# Fitting a minibinder to a PIN domain

A methionine sits on a helix of a PIN domain-containing protein from Thermoplasmatales, its greasy side chain flanked by polar and charged neighbors. This protein is our target, and a 92-residue minibinder meets the site mainly with its second helix and fourth strand.

Target sequence: MTLVVDTNVLVYDAIENSPQHGRATEIINESENMIINSLSIIEIGFVLPRYGINNNSVGMKLEELLHSDYFMVSWLSERMLEGTSTFIVENNFSFRDFNDWIIAYDALSRNAPLVTFDKKLSKQCKKIGIEIIEC

Starting binder: MSKKEKEILEFLAEQKKEAKSERMKRLLSKIREFFLKHLKNEPYTVKELETKEKDGKKIGKLIIDGENLILTIESNGGKIKTTFKLKPDKDN

Folding the sequences together gives this model.
């Protein structure tokens, strides 16, 4: 099954002693096709250092996300940004959550479920027909 | 070069031979460069290094206990995943 994961799933999967590591890892290991948006790679680059992970280790993790056969990278595009912007306006969502909606729109565009631990985003996605994998 | 460093490099070389894509071969080369450059200058301990074969695939696990974190590298037939275990702050 093809899944789109958001940034927090990748963070929990990457950090063994994070509270949600077990669930994040279970979902990632059970998937045959894991899609990550390139925005999540950027976000990982500034999230991991906040946990005290040194630059060399963060860099190695980013290389893994880019090149590991575990993941297929969905690259940001003009269509994705314009589509997400229109989608936010049409549904009266907030641009404060623009990053989240880029990833959710990516999932919608692929007809793939979104995996997230964000309860607010999950509820909003379900209302508009984006399939959510329960966390 | 220590015995543990040689074992790490041999593990990475074996995984590179098993890699099914040029992307994975490049990733394994980058991980090797990381170890040669980074671990030369910092203390670490190899906590675990094992390989086994399952269903015709080589499965590998390497755990390195470094100064600020524990690094786990798992390999499953050309797929590699790394995880970090954060250590408590030494000033606590």
């Amino acid at each position: 099954m093809t899944l789109v994961v958001d940034t927090n799933v990748l963070v929990y999967d990457a950090i063994e002693n994070s509270p949600q590591h077990g669930r994040a890892t279970e979902i990632i290991n059970e998937s045959e096709n894991m899609i990550i948006n390139s925005l999540s790679i950027i976000e990982i680059g500034f999230v991991l250092p906040r946990y005290g992970i040194n630059n060399n280790s963060v860099g190695m993790k980013l290389e893994e996300l880019l090149h590991s056969d575990y993941f297929m990278v969905s690259w940001l595009s003009e269509r994705m940004l314009e589509g997400t912007s229109t989608f936010i306006v049409e549904n009266n969502f907030s641009f404060r959550d623009f990053n989240d909606w880029i990833i959710a729109y990516d999932a919608l565009s692929r007809n793939a479920p979104l995996v997230t631990f964000d309860k607010k985003l999950s509820k909003q996605c379900k209302k508009i027909g984006i399939e959510i994998i329960e966390c | 070069m220590s015995k543990k460093e040689k074992e790490i490099l041999e593990f990475l070389a074996e995984q590179k031979k098993e890699a099914k894509s040029e992307r994975m071969k490049r990733l394994l080369s980058k991980i090797r460069e990381f170890f040669l450059k980074h671990l030369k200058n910092e203390p670490y301990t190899v906590k675990e290094l094992e390989t086994k074969e399952k269903d015709g695939k080589k499965i590998g696990k390497l755990i390195i206990d470094g100064e600020n974190l524990i690094l786990t590298i798992e390999s499953n037939g050309g797929k590699i995943k790394t995880t970090f275990k954060l250590k408590p702050d030494k000033d606590n």

Every structure here is a computer prediction, and every outcome is calculated from the modelled interface rather than measured. Each trial makes substitutions in the best binder so far, the incumbent, and is compared with it.

## Trial 1: Leu27Met + Leu86Arg

Can two leucines give way to longer side chains? Leu27, on the helix, touches target Glu63, Glu64 and Ser68. Leu86, just past the strand, nestles against target Ile15, Tyr51 and Ile53.

Prediction: The variant is predicted to bind worse. Met27 adds target His67, but Arg86 keeps only a backbone hydrogen bond to target Asn17. A charge probably suits that hydrophobic patch poorly, though neither substitution is tested alone.

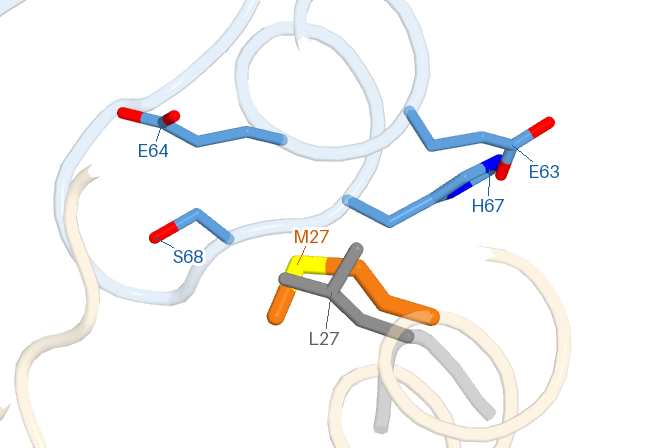
Leu27Met beside target Glu63, Glu64, His67 and Ser68, with the old side chain gray, the new one orange and target residues blue. In every panel, a dashed line is a polar contact in that particular model; the text follows the consensus of the predictions, so the two can differ.

## Trial 2: Phe34Tyr + Lys81Glu

What do an added hydroxyl and a reversed charge do? The helix's Phe34 lies against target Asn56 and Met60. The strand's Lys81 forms a salt bridge with target Asp13, hydrogen-bonds to Asn29 and touches Tyr70.

Prediction: Predicted affinity holds about steady, and the incumbent stays. Glu81 loses the salt bridge, while Tyr34 extends to target Gly59 and Glu63. Loss and gain may cancel.

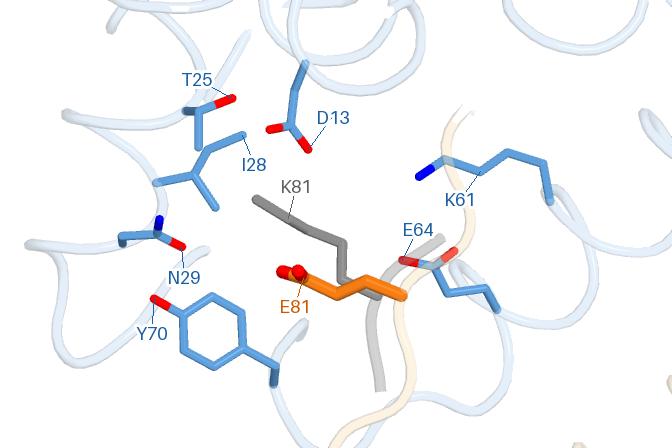
Lys81Glu with target Asp13, Asn29, Glu64 and Tyr70.

## Trial 3: His38Val + Lys81Arg

What if position 81 stays positive beside target Asp13, while the helix's His38, which hydrogen-bonds to target Asn56, becomes valine?

Prediction: The two designs come out roughly level. Arg81 preserves the bonds to target Asp13 and Asn29. Val38 finds no lasting partner, which suggests that histidine's hydrogen bond contributes little.

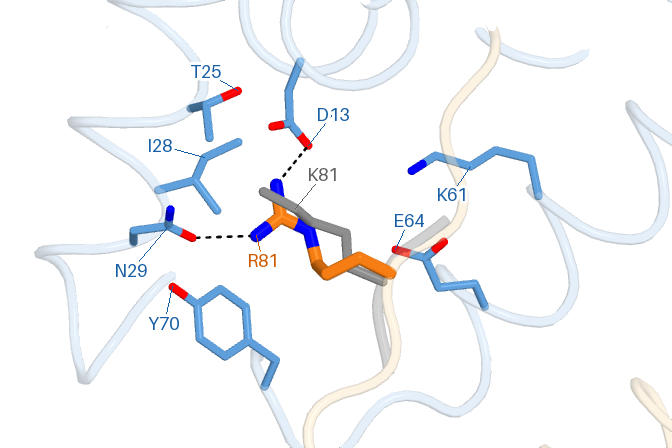
Lys81Arg with target Asp13, Asn29 and Tyr70.

## Trial 4: Ile31Met + Thr82Arg

How do longer side chains fare mid-interface? Ile31, on the helix, rests on target Met60. Thr82, on the strand, hydrogen-bonds to target Lys61 and Glu64.

Prediction: Predicted affinity falls. The binder cannot be placed reliably, so there are no new contacts to read. Arginine might be crowded or repelled near target Lys61, but Met31 could also be responsible.

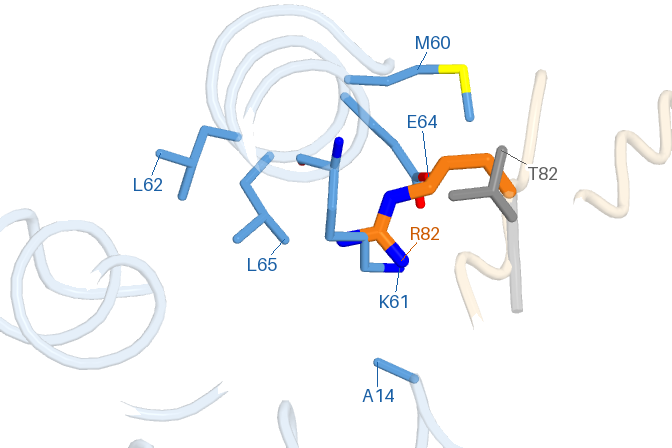
Thr82Arg laid onto the incumbent's pose, near target Met60, Lys61 and Glu64.

## Trial 5: Arg23Ile + Met24Ala

What happens when two residues early in the helix shrink? Arg23 touches target His67 and forms a salt bridge with Asp69, while Met24 leans on target Ser68 and Asp69.

Prediction: Binding is predicted to stay much the same. Ile23 contacts target His67 and Ser68, and Ala24 only grazes Asp69. Both the salt bridge and methionine's bulk appear dispensable.

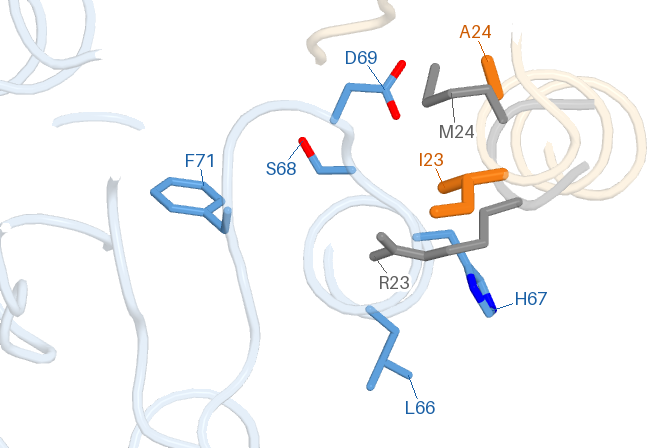
Arg23Ile + Met24Ala with target His67, Ser68 and Asp69.

## Trial 6: Gly78Asn + Ile80Arg

Can the start of the strand take larger, polar residues? Gly78, in the preceding loop, brushes target Asp69, and Ile80 makes a backbone hydrogen bond to target Ser68.

Prediction: This pair comes out far behind in the prediction. No dependable binding arrangement emerges, so contacts cannot explain why. Losing glycine's flexibility or isoleucine's hydrophobic bulk might unsettle the strand.

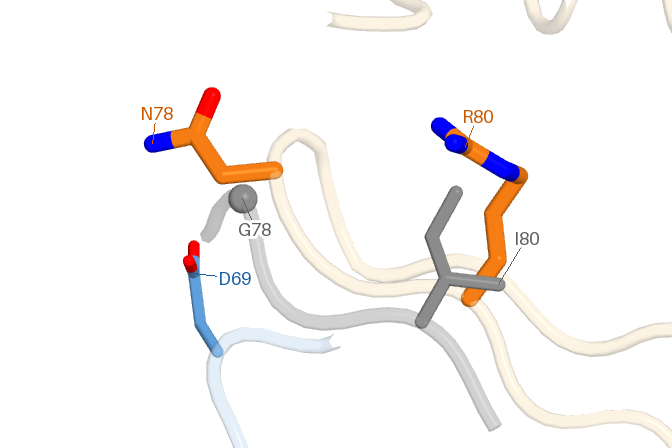
Gly78Asn + Ile80Arg with target Asp69.

## Trial 7: Phe34Val + Phe84Thr

Can small, branched residues replace two rings? Phe34 covers target Asn56 and Met60. The strand's Phe84 meets target Ile53, Ser57 and Lys61, and pairs backbone to backbone with Ala14 and Glu16.

Prediction: The substitutions are predicted to diminish binding. The backbone pairing survives, but otherwise Thr84 retains only target Ile53, and Val34 only target Met60. Reduced surface coverage is the likely cost.

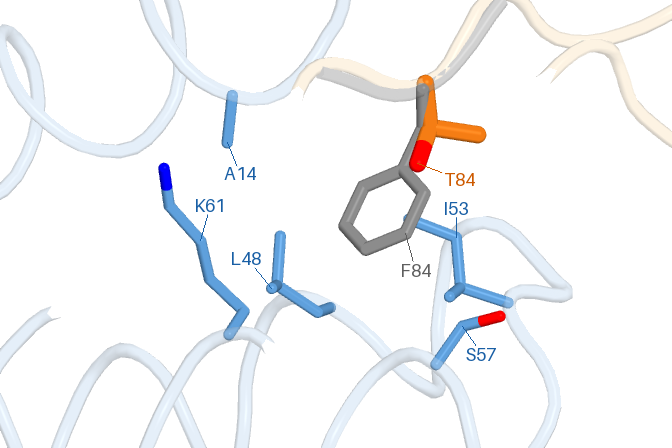
Phe84Thr with target Ala14, Ile53, Ser57 and Lys61.

## Trial 8: Arg23Lys + Met24Ile

Do conservative swaps matter where Arg23 and Met24 meet target His67, Ser68 and Asp69?

Prediction: Predicted affinity hardly moves. Lys23 keeps target His67 without the salt bridge, and Ile24 keeps target Ser68. As in trial 5, the original contacts here seem to count for little.

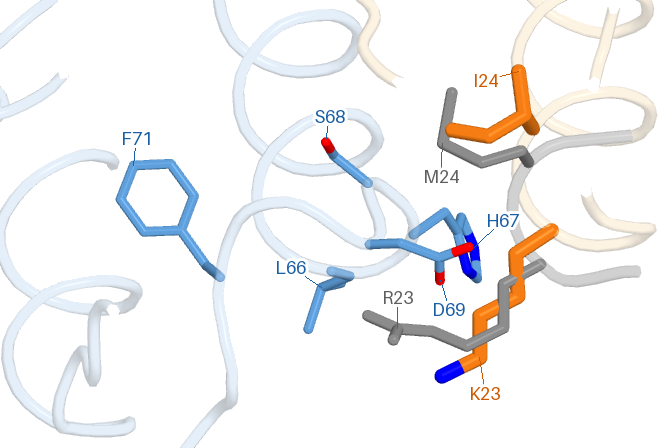
Arg23Lys + Met24Ile with target His67, Ser68 and Asp69.

## Trial 9: Lys30Tyr + Leu86Met

What about a new ring on the helix and a more flexible residue in the loop? Lys30 skims target Glu63, while Leu86 occupies the target's Ile15, Tyr51 and Ile53 patch.

Prediction: It is roughly a tie, leaving the starting design as incumbent. Tyr30 lies across target Gly59, Met60 and Glu63. Met86 touches target Gly52 and Ile53 but leaves Ile15 and Tyr51, possibly offsetting that gain.

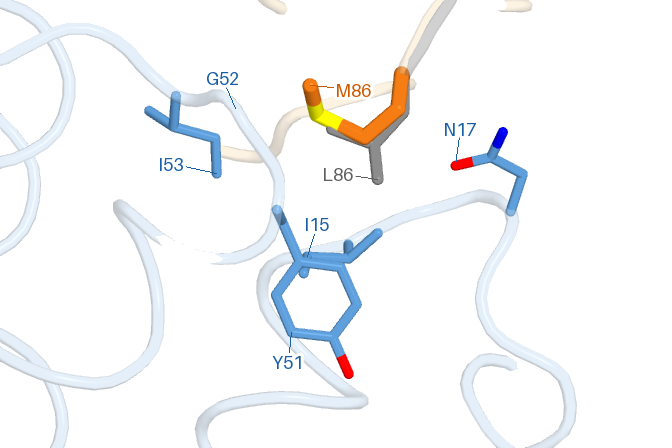
Leu86Met with target Ile15, Tyr51, Gly52 and Ile53.

## Trial 10: Arg23Phe + His38Ser

What if one end of the helix gains a ring and the other loses one? Arg23 contacts target His67 and Asp69, and His38 contacts target Asn56.

Prediction: The variant comes out behind in the prediction. Its placement is too uncertain to reveal a cause. Both positions have tolerated other residues, so the trouble probably lies with these particular replacements, alone or together.

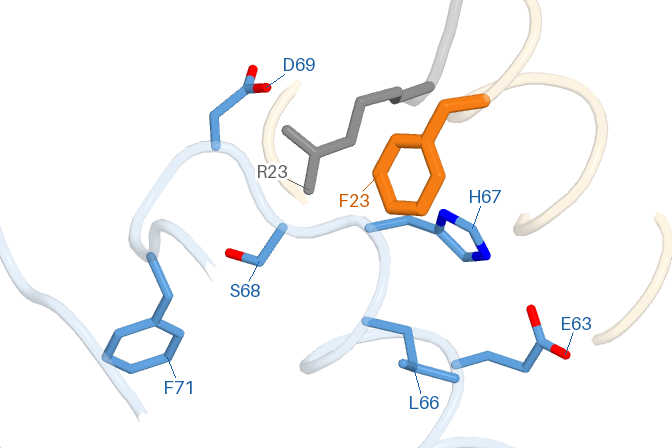
Arg23Phe with target His67, Asp69 and Phe71.

## Trial 11: Met24Glu + His38Tyr

How does the helix respond to an acid and a larger ring? Met24 sits against target Ser68 and Asp69, and His38 hydrogen-bonds to target Asn56.

Prediction: Predicted affinity rises sharply, and this variant becomes the incumbent. Glu24 hydrogen-bonds to target Ser68 and the backbone of Asp69, while Tyr38 rests against target Asn56 without a hydrogen bond. Glutamate's new bonds may outweigh repulsion from that nearby aspartate, and tyrosine may offer a broader surface. The credit cannot be divided.

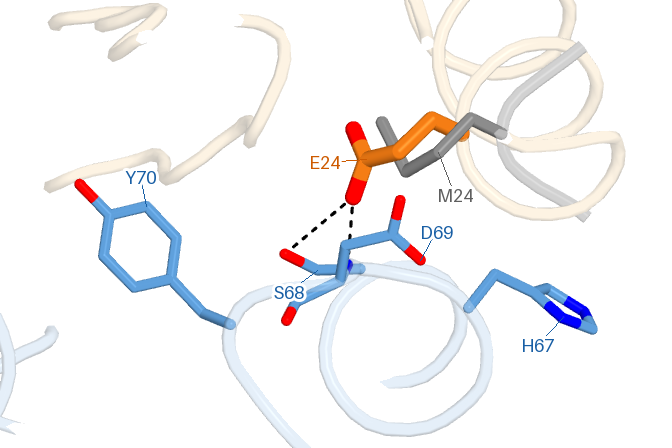
Met24Glu with target His67, Ser68, Asp69 and Tyr70.

## Trial 12: Phe34Asn + Lys79Trp

Can aromatic bulk move from helix to strand? Phe34 now spans target Asn56, Ser57 and Met60, while Lys79 runs along target Asp69 and Tyr70.

Prediction: The exchange is predicted to diminish binding. Asn34 holds only target Met60, and Trp79 gives up both partners, merely grazing target Ser68. As in trial 7, a small residue at 34 may cover too little, though position 79 could matter as much.

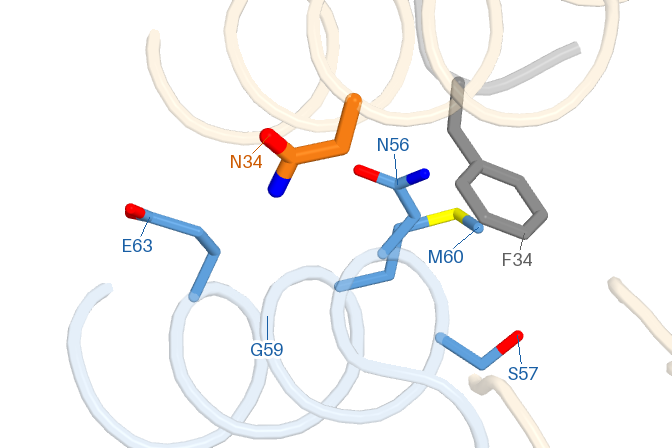
Phe34Asn with target Asn56, Ser57 and Met60.

## Trial 13: Ile80Leu + Thr82Val

Do subtle changes to the strand register? Ile80 bonds through its backbone to target Ser68. Thr82 touches target Met60 and bonds to Lys61 and Glu64 through both backbone and hydroxyl.

Prediction: Computed binding is essentially unchanged, so the incumbent stays. Leu80 and Val82 preserve the backbone hydrogen bonds. Valine resembles threonine without the hydroxyl, suggesting that compact shape matters more here than side-chain bonding.

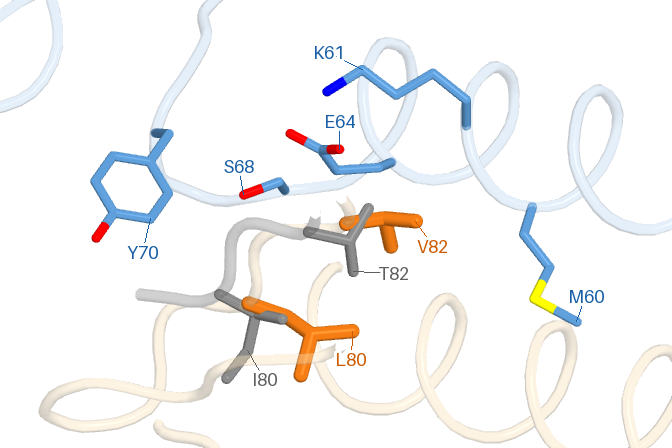
Ile80Leu + Thr82Val with target Met60, Lys61, Glu64 and Ser68.

## Trial 14: Arg23Ser + Arg26Tyr

What follows from replacing two helix arginines? Both touch target His67, and Arg23 now also hydrogen-bonds to the target backbone at Ser68 and Phe71.

Prediction: The variant is predicted to bind better and takes over as incumbent. Ser23 hydrogen-bonds to both the backbone and side chain of target His67, while Tyr26 lies against that residue. A short polar group and a ring may together fit histidine better than two long, positive side chains.

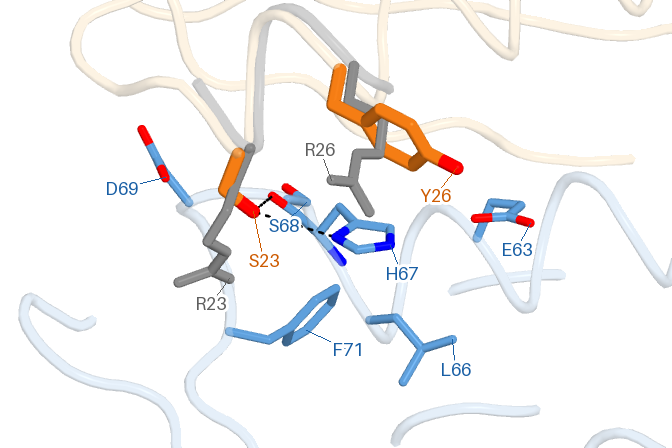
Arg23Ser + Arg26Tyr with target His67, Ser68 and Phe71.

## Trial 15: Lys79Arg + Ile80Val

Are close relatives interchangeable early in the strand? Lys79 contacts target Asp69 and Tyr70, and Ile80 makes its backbone bond to target Ser68.

Prediction: Predicted affinity falls. Arg79 keeps both partners, but Val80 loses the backbone bond, and binder Lys81 fits less closely against target Asp13 and Ile28. Earlier variants lose that bond without penalty, so a broader shift of the strand may be involved.

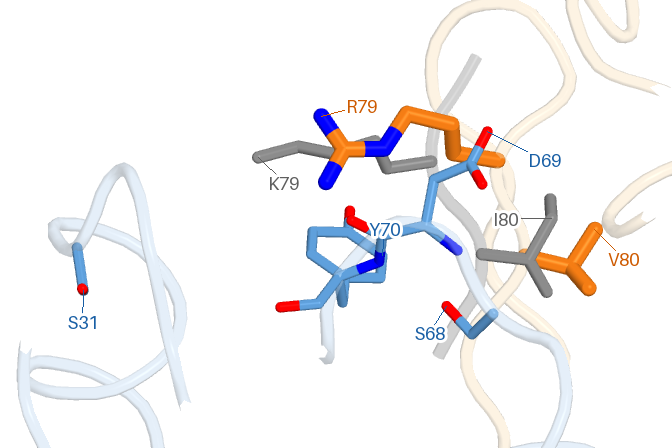
Lys79Arg + Ile80Val with target Ser68, Asp69 and Tyr70.

## Trial 16: Thr83His + Leu86Trp

How do rings suit the strand's far end and the loop beyond? Thr83 touches target Ile15 and Glu16. Leu86 contacts target Ile15, Tyr51 and Ile53, with a backbone bond to Asn17.

Prediction: This design is predicted to bind worse. His83 meets target Ala14, Glu16 and His21, but Trp86 retains only target Tyr51. Tryptophan may be too bulky for the patch, although His83 could share the blame.

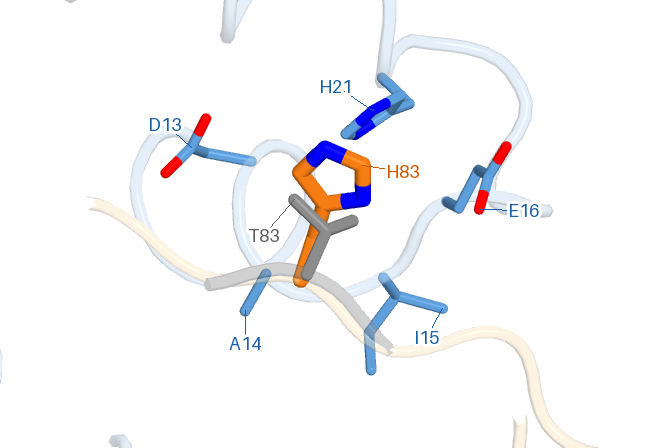
Thr83His with target Ala14, Ile15, Glu16 and His21.

## What this target wants

The best design overall comes from trial 14. It carries Arg23Ser + Met24Glu + Arg26Tyr + His38Tyr and is predicted to bind far better than the start.

Final binder: MSKKEKEILEFLAEQKKEAKSESEKYLLSKIREFFLKYLKNEPYTVKELETKEKDGKKIGKLIIDGENLILTIESNGGKIKTTFKLKPDKDN

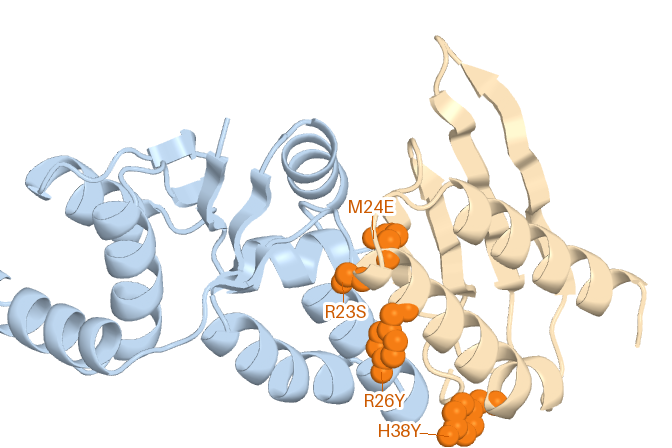
The final complex, with the target pale blue, the binder pale orange and side chains that differ from the start as orange spheres.

The predictions favor broad hydrophobic coverage. Binder Ile31 and an aromatic residue at 34 cover target Met60, and binder Phe84 reaches both that methionine and target Ile53. At binder position 86, a medium-sized hydrophobic residue such as leucine suits the target's Ile15, Tyr51 and Ile53 patch.

Along the binder's strand, they favor backbone hydrogen bonds from positions 80, 82 and 84, with isoleucine or leucine at 80 and threonine or valine at 82. The predicted gains come in pairs on the helix: Glu24 with Tyr38, and Ser23 with Tyr26. Each pair combines a tyrosine with a side chain that hydrogen-bonds to the target's His67 to Asp69 stretch.

The predictions disfavor variants with small residues at binder positions 34 or 84, arginine at 80, 82 or 86, or tryptophan at 86. Valine at 80, changes at 78 or 79, and Phe23 with Ser38 also deserve caution. Because every substitution is tested with a partner, these preferences for single positions remain inferences.